# Side-Chain Choices in a Nanobody Against FlgN

The target was the flagellar protein FlgN from Azospirillum.

Target sequence: MADIVVLKHVRLTRALLAIETAAASLDNELAALRTVGQAGLLGDHAEEATLLRTYVRTLRVLLQAMTPDEVEEAGLGERHALAEAAVRRCAAALQVLELPGGGGSLTGIA

Starting nanobody, numbered sequentially along the chain: EVQLVESGGGLVQPGGSLRLSCAASGFGFFFYGMSWVRQAPGKGLEWVATINSMFGITDYVDSVKGRFTISRDNAKKSLYLQMNSLRAEDTAVYYCAKLNAEGTRIDYRGQGTLVTVSS

This is the structural model for those sequences.
């Protein structure tokens, strides 16, 4: 029983670290899109915008697949909350980039 | 324009090590899986290793497992292949390859770097 609990803790810790690391990389890509000023990004980055949306969704799904009970049993509630906050920041930043009227659409009119 | 520039090839004795590098530009490096493929003299292309975009999950052809390690540095937009315990059959031109969005085929590859493993 102790070995099963240790393995679950290691598995969940590794997954949460991977999610946090991926979210940090996404934040860097989102910041880079804003910094470039988005000139010439209209239409040319539709595939990357689609991938960005897909990756944010994947991270949300992976977090949701961790049940509250198993996270609490492993003592990882605070870690999970940090990972969730990181993914929410990515999602919010993406929504701002996708708003109509220029301000949120960095792949729109430049 | 997508550019992939490999380096680090050379002549090495069996049992030796080499580290290949690939500098990428002209695309959003983070978003795409990357692979190393190789072509031995007189042979077709062989897939060697892949690293995916989001979590950096790796996979290898059986003949190099435990000897080769693929890695990426998204900040430097660079792909690497650490090759240890090299054998004569590893002699090939090694190509850095950008995969398509689905990770199912090669979109672009570089000019390659030659690795020769010989006594």
């Amino acid at each position: 029983m102790a070995d099963i609990v240790v393995l679950k803790h290691v598995r969940l810790t590794r997954a949460l670290l991977a999610i946090e690391t991926a979210a940090a990389s996404l934040d860097n890509e989102l910041a880079a899109l804003r910094t470039v000023g988005q000139a010439g990004l209209l239409g040319d980055h539709a595939e990357e915008a689609t991938l960005l949306r897909t990756y944010v969704r994947t991270l949300r799904v992976l977090l949701q697949a961790m049940t509250p009970d198993e996270v609490e049993e492993a003592g990882l509630g605070e870690r999970h909350a940090l990972a969730e906050a990181a993914v929410r920041r990515c999602a919010a930043a993406l929504q701002v980039l996708e708003l109509p009227g220029g301000g949120g659409s960095l792949t729109g009119i430049a | 324009e997508v550019q992939l520039v490999e380096s680090g090839g050379g002549l090495v004795q069996p049992g030796g090590s080499l580290r290949l590098s690939c500098a990428a530009s002209g695309f959003g490096f983070f978003f795409y899986g990357m692979s190393w493929v190789r072509q031995a003299p007189g042979k077709g292309l062989e897939w060697v290793a892949t690293i995916n975009s989001m979590f950096g999950i790796t996979d290898y052809v059986d003949s190099v497992k435990g000897r080769f390690t693929i890695s990426r540095d998204n900040a430097k937009k660079s792909l690497y292949l650490q090759m240890n315990s090299l054998r004569a059959e590893d002699t090939a031109v090694y190509y850095c390859a950008k995969l398509n969005a689905e990770g199912t085929r090669i979109d672009y590859r570089g000019q390659g770097t030659l690795v020769t493993v010989s006594s």

All structures and binding outcomes described here were computed, and none was measured.

## CDR1 beside target Glu47 and Glu48

The first trial, p.Phe31Leu in the binder's CDR1, came out ahead in the prediction and was carried forward. Phenylalanine had rested against target Glu29, Glu48, Leu51, Leu52 and Tyr55. Leucine kept the contacts with Glu48, Leu52 and Tyr55, including a backbone hydrogen bond to Tyr55, while binder Phe30 traded target Glu29 and Tyr55 for Ala22. The smaller hydrophobic side chain may have fitted more comfortably between the target's helices.

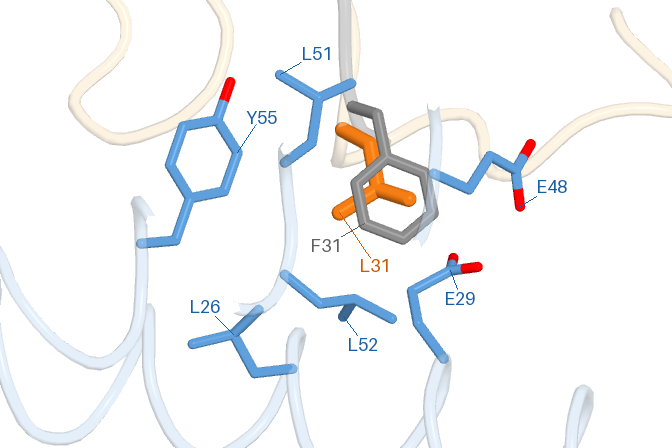
The edit p.Phe31Leu, with the old side chain gray, the new one orange and target residues, including Glu48, Leu52 and Tyr55, blue. In every panel, a dashed line is a polar contact in that particular model; the text follows the consensus of the predictions, so the two can differ.

With p.Gly28Lys, predicted affinity was lower than for the best design so far. Glycine's backbone had hydrogen-bonded to target Glu48. Lysine replaced that bond with a salt bridge and reached target Leu33, but binder Phe30 changed partners and Leu31 lost its packing against target Tyr55. The new charge pair apparently did not repay the disturbance, and glycine stayed.

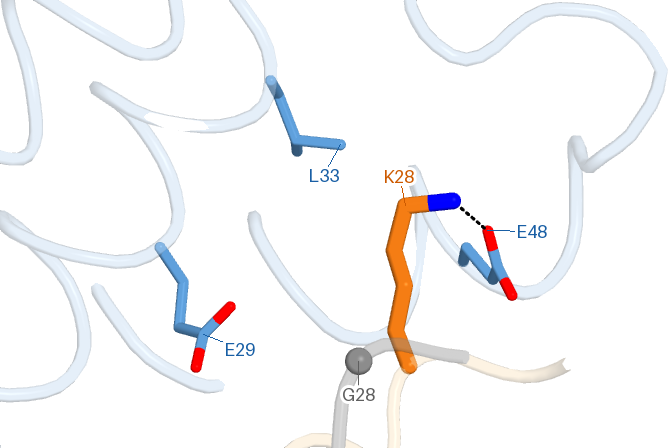
The edit p.Gly28Lys beside target Glu29, Leu33 and Glu48.

The edit p.Tyr32Lys was expected to reduce affinity greatly. Tyrosine had hydrogen-bonded to target Glu47 and lain against Glu47, Glu48 and Leu51. The lysine variant could not be placed reliably, suggesting that a positive charge was no substitute for the ring, even beside acidic residues.

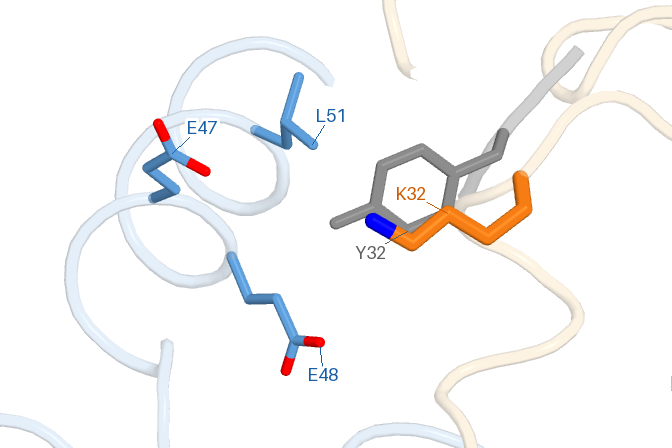
The edit p.Tyr32Lys beside target Glu47, Glu48 and Leu51.

Next, p.Leu31Ile came out far behind in the prediction. Leucine had nestled against target Glu48, Leu52 and Tyr55, whereas its isomer gave no dependable binding arrangement. Isoleucine branches closer to the backbone, so shape probably mattered here as well as hydrophobicity.

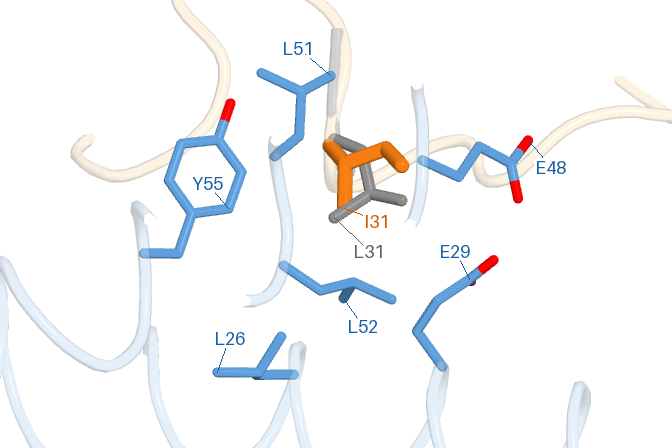
The edit p.Leu31Ile among target residues including Glu48, Leu52 and Tyr55.

## CDR2 at the hydrophobic patch

The CDR2 edit p.Phe55Leu was expected to give a weaker binder. The ring had touched target Ala18, Leu59 and Leu62, and leucine no longer reached Leu59. In CDR1, Phe30 changed partners and Leu31 lost its backbone hydrogen bond to target Tyr55. The larger ring seemed better able to span this nonpolar patch, and it was retained.

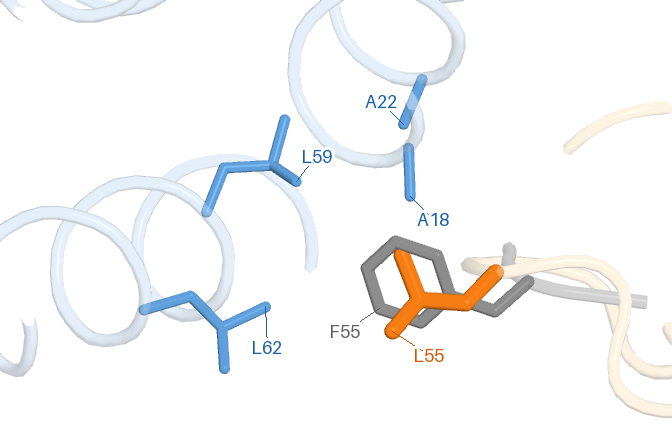
The edit p.Phe55Leu against target Ala18, Ala22, Leu59 and Leu62.

## CDR1 between target Glu29 and Glu48

Predicted affinity was much lower after p.Phe27Lys. Binder Phe27 had only grazed target Glu48, yet the variant's position on the target became uncertain. So slight a contact did not explain the loss, although the ring may have supported the loop's conformation.

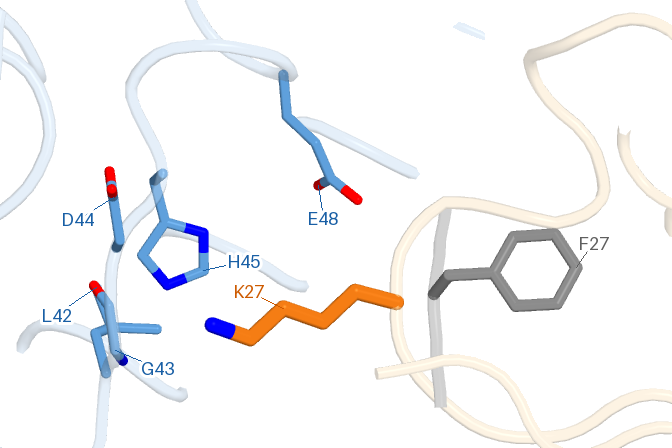
The p.Phe27Lys variant laid onto the earlier design's pose, near target Asp44, His45 and Glu48.

The edit p.Phe29Asn fell far behind in the prediction. Binder Phe29 had made only glancing contact with target Glu29, but the small, polar asparagine left no trustworthy model of the complex. Again, direct contacts offered little explanation.

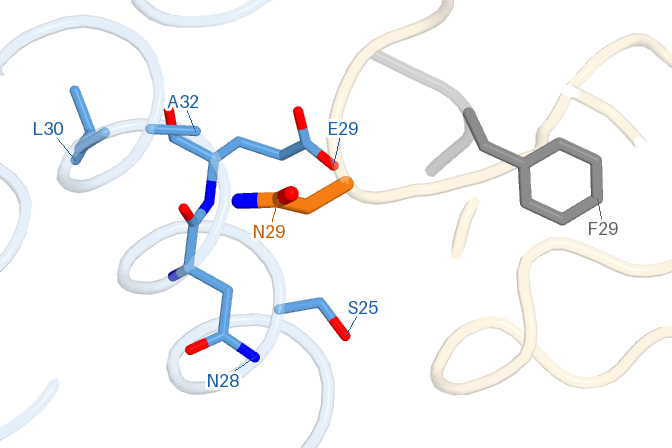
The p.Phe29Asn variant laid onto the earlier design's pose, near target Ser25, Glu29 and Ala32.

The p.Tyr32Val variant was expected to be a much weaker binder. No reliable pose emerged, and valine had neither a hydroxyl to offer target Glu47 nor a broad ring to cover Glu48 and Leu51. Together with the lysine result, this suggested that the site favored tyrosine's combination of surface and hydrogen bonding.

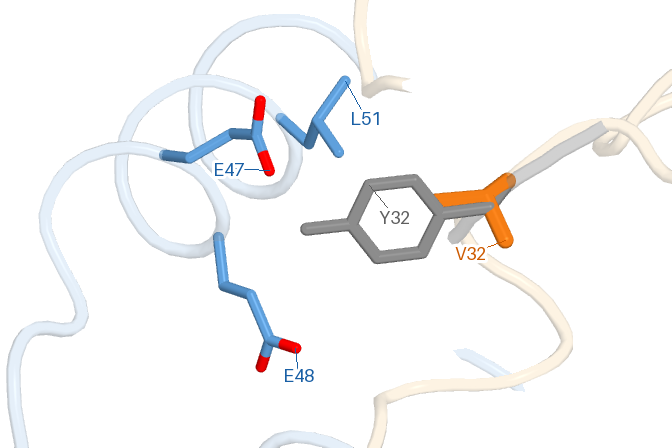
The p.Tyr32Val variant laid onto the earlier design's pose, beside target Glu47, Glu48 and Leu51.

The edit p.Phe30Ala was expected to enhance affinity, and it joined Leu31 in the best design so far. Phenylalanine had leaned on target Ala22, Ser25 and Leu26. Alanine gave these up, settling against target Glu29 and hydrogen-bonding to it through the backbone. Removing bulk may have let the main chain approach the helix, a gain that could outweigh the lost nonpolar contact.

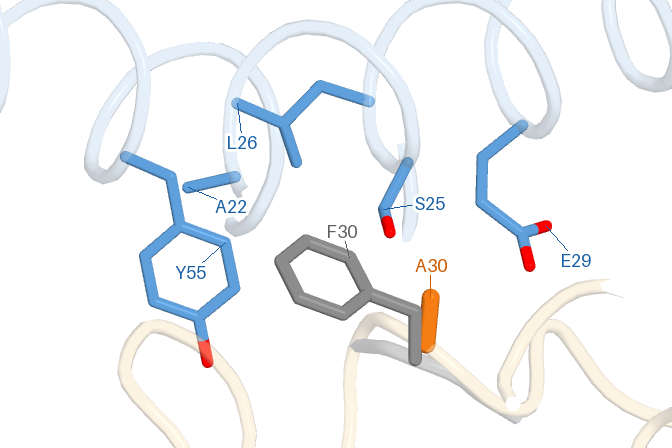
The edit p.Phe30Ala near target Ala22, Ser25, Leu26 and Glu29.

At the same position, p.Ala30Lys gave far lower predicted affinity. Alanine had sat close against target Glu29, whereas the lysine variant could not be positioned with confidence. Despite its complementary charge, the long side chain was perhaps incompatible with that close approach.

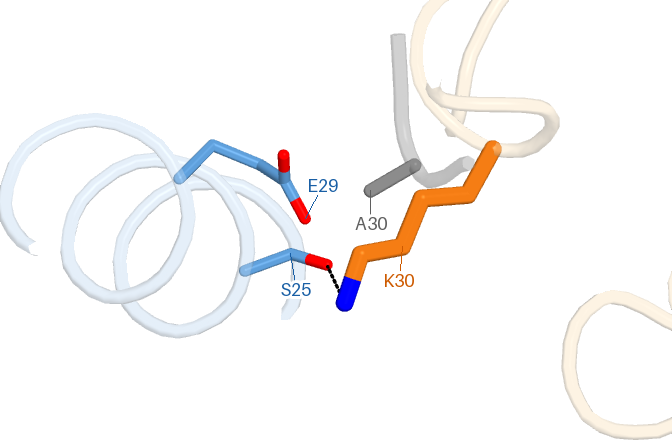
The edit p.Ala30Lys beside target Ser25 and Glu29.

The next trial, p.Ala30Thr, came out behind in the prediction. Threonine preserved the backbone hydrogen bond to target Glu29, bonded to it through the side chain as well, and touched target Ser25. These added contacts did not account for the result. Branching near the backbone may have carried a cost, and alanine remained.

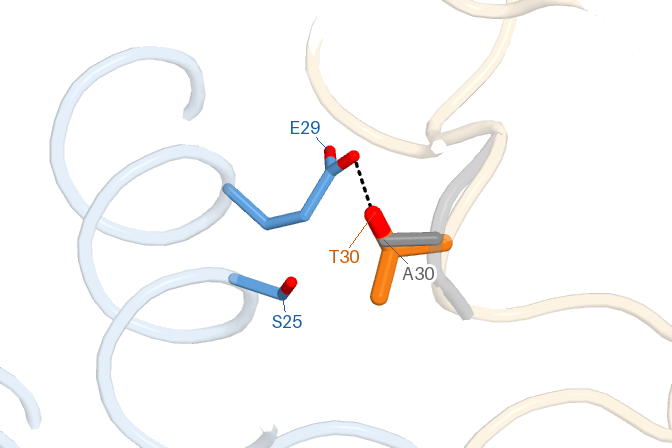
The edit p.Ala30Thr beside target Ser25 and Glu29.

The edit p.Phe27Val was expected to reduce affinity. Where phenylalanine had brushed target Glu48, valine met target Ala32 and Leu33. Binder Gly28 switched its backbone hydrogen bond from target Glu48 to Glu29, and binder Tyr32 left target Glu47 to bond with Glu48. Like the lysine result, this rearrangement was consistent with Phe27 holding CDR1 in shape.

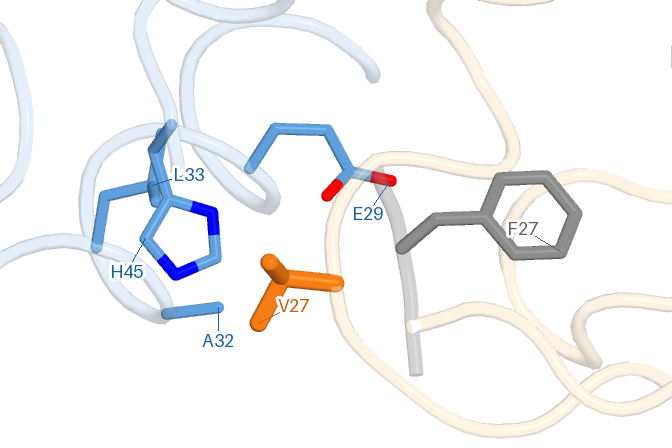
The edit p.Phe27Val, with the old binder laid onto the new pose, near target Glu29, Ala32 and Leu33.

With p.Phe29His, the nanobody was expected to be a far weaker binder. Phenylalanine's light touch on target Glu29 gave way to no consistent contact, and the binder shifted on the target. Since both histidine and asparagine fared badly, the loop may have depended on a hydrophobic ring here. Phe29 was kept.

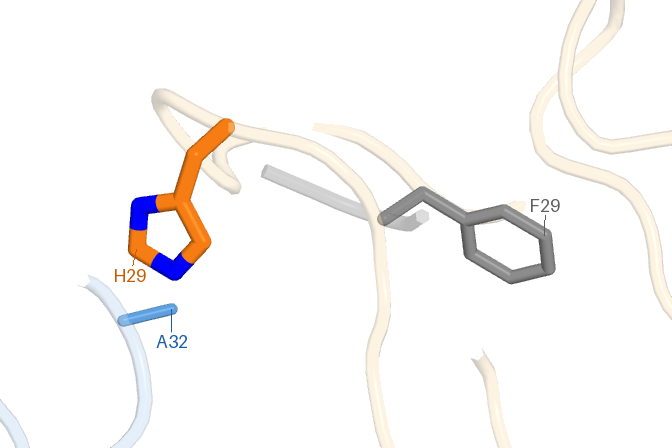
The edit p.Phe29His, with the old binder laid onto the new pose, near target Ala32.

## CDR2 and CDR3 along the helix bearing target Tyr55

Predicted affinity was higher with p.Met54Leu in CDR2, and the edit was carried forward. Leucine maintained methionine's contacts with target Tyr55, Thr58 and Leu59 and added Ala22. Its branched, less flexible side chain probably bridged the neighboring helices more snugly.

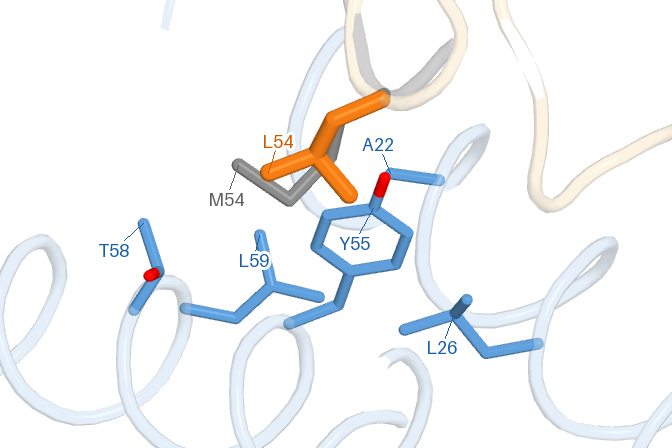
The edit p.Met54Leu among target Ala22, Tyr55, Thr58 and Leu59.

In CDR3, p.Ala101Lys left predicted affinity about the same and was not adopted. Both side chains lay against target Glu47 and Leu51, and lysine formed no salt bridge. The position seemed to have room for a longer residue without rewarding it.

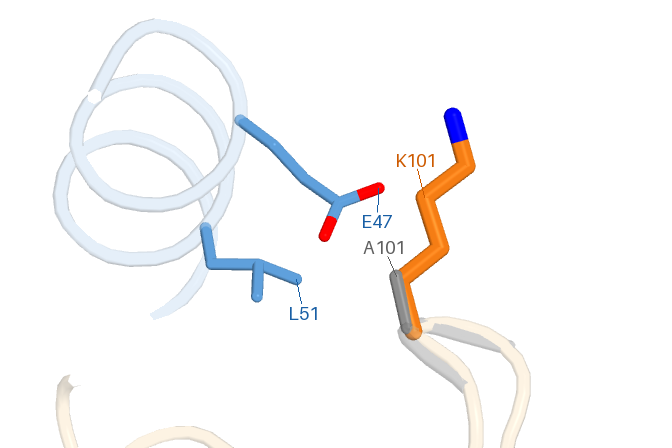
The edit p.Ala101Lys beside target Glu47 and Leu51.

Back in CDR2, p.Ser53Asp came out far behind the best design so far in the prediction. Like serine, aspartate hydrogen-bonded to target Tyr55, and it also pressed against that residue. However, binder Leu54 exchanged target Thr58 and Leu59 for Leu26, and binder Phe55 lost target Ile19. A charge beside this hydrophobic patch may have been costly to bury and unsettled its neighbors.

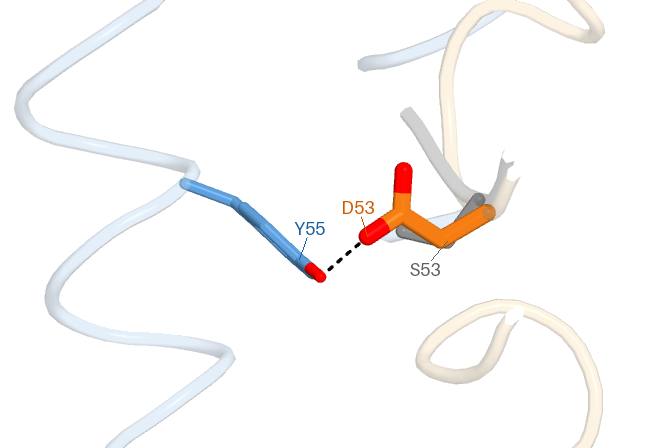
The edit p.Ser53Asp beside target Tyr55.

## The interface as a whole

The best design overall combined p.Phe30Ala, p.Phe31Leu and p.Met54Leu. It came out far ahead of the starting nanobody in the prediction, with a confidently modelled interface.

Final sequence: EVQLVESGGGLVQPGGSLRLSCAASGFGFALYGMSWVRQAPGKGLEWVATINSLFGITDYVDSVKGRFTISRDNAKKSLYLQMNSLRAEDTAVYYCAKLNAEGTRIDYRGQGTLVTVSS

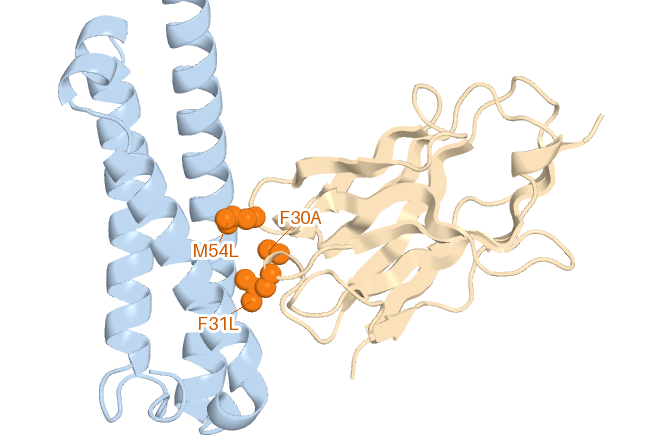
The final complex, with the target pale blue, the binder pale orange and the side chains that differ from the start as orange spheres.

The predictions favored a binder whose CDR1 backbone could hydrogen-bond to target Glu29, Glu48 and Tyr55. That meant glycine at binder position 28, compact alanine at 30 and leucine at 31, with tyrosine at 32 bonding to target Glu47. Phenylalanine was preferred at 27 and 29 despite little side-chain contact, possibly as support for the loop.

In CDR2, the predictions favored small, neutral serine at 53, followed by leucine and phenylalanine to cover the nonpolar surface around target Ala18, Ala22, Leu59 and Leu62. Position 101 in CDR3 accepted either alanine or lysine. Framework Asn74 hydrogen-bonded to target Ser25 but was never varied.

The models disfavored lysine at every CDR1 position where it was tried, despite the target's nearby glutamates. They also disfavored aspartate at binder position 53, each β-branched replacement tried in CDR1, and edits that gained a local contact while displacing the loop's existing hydrogen bonds.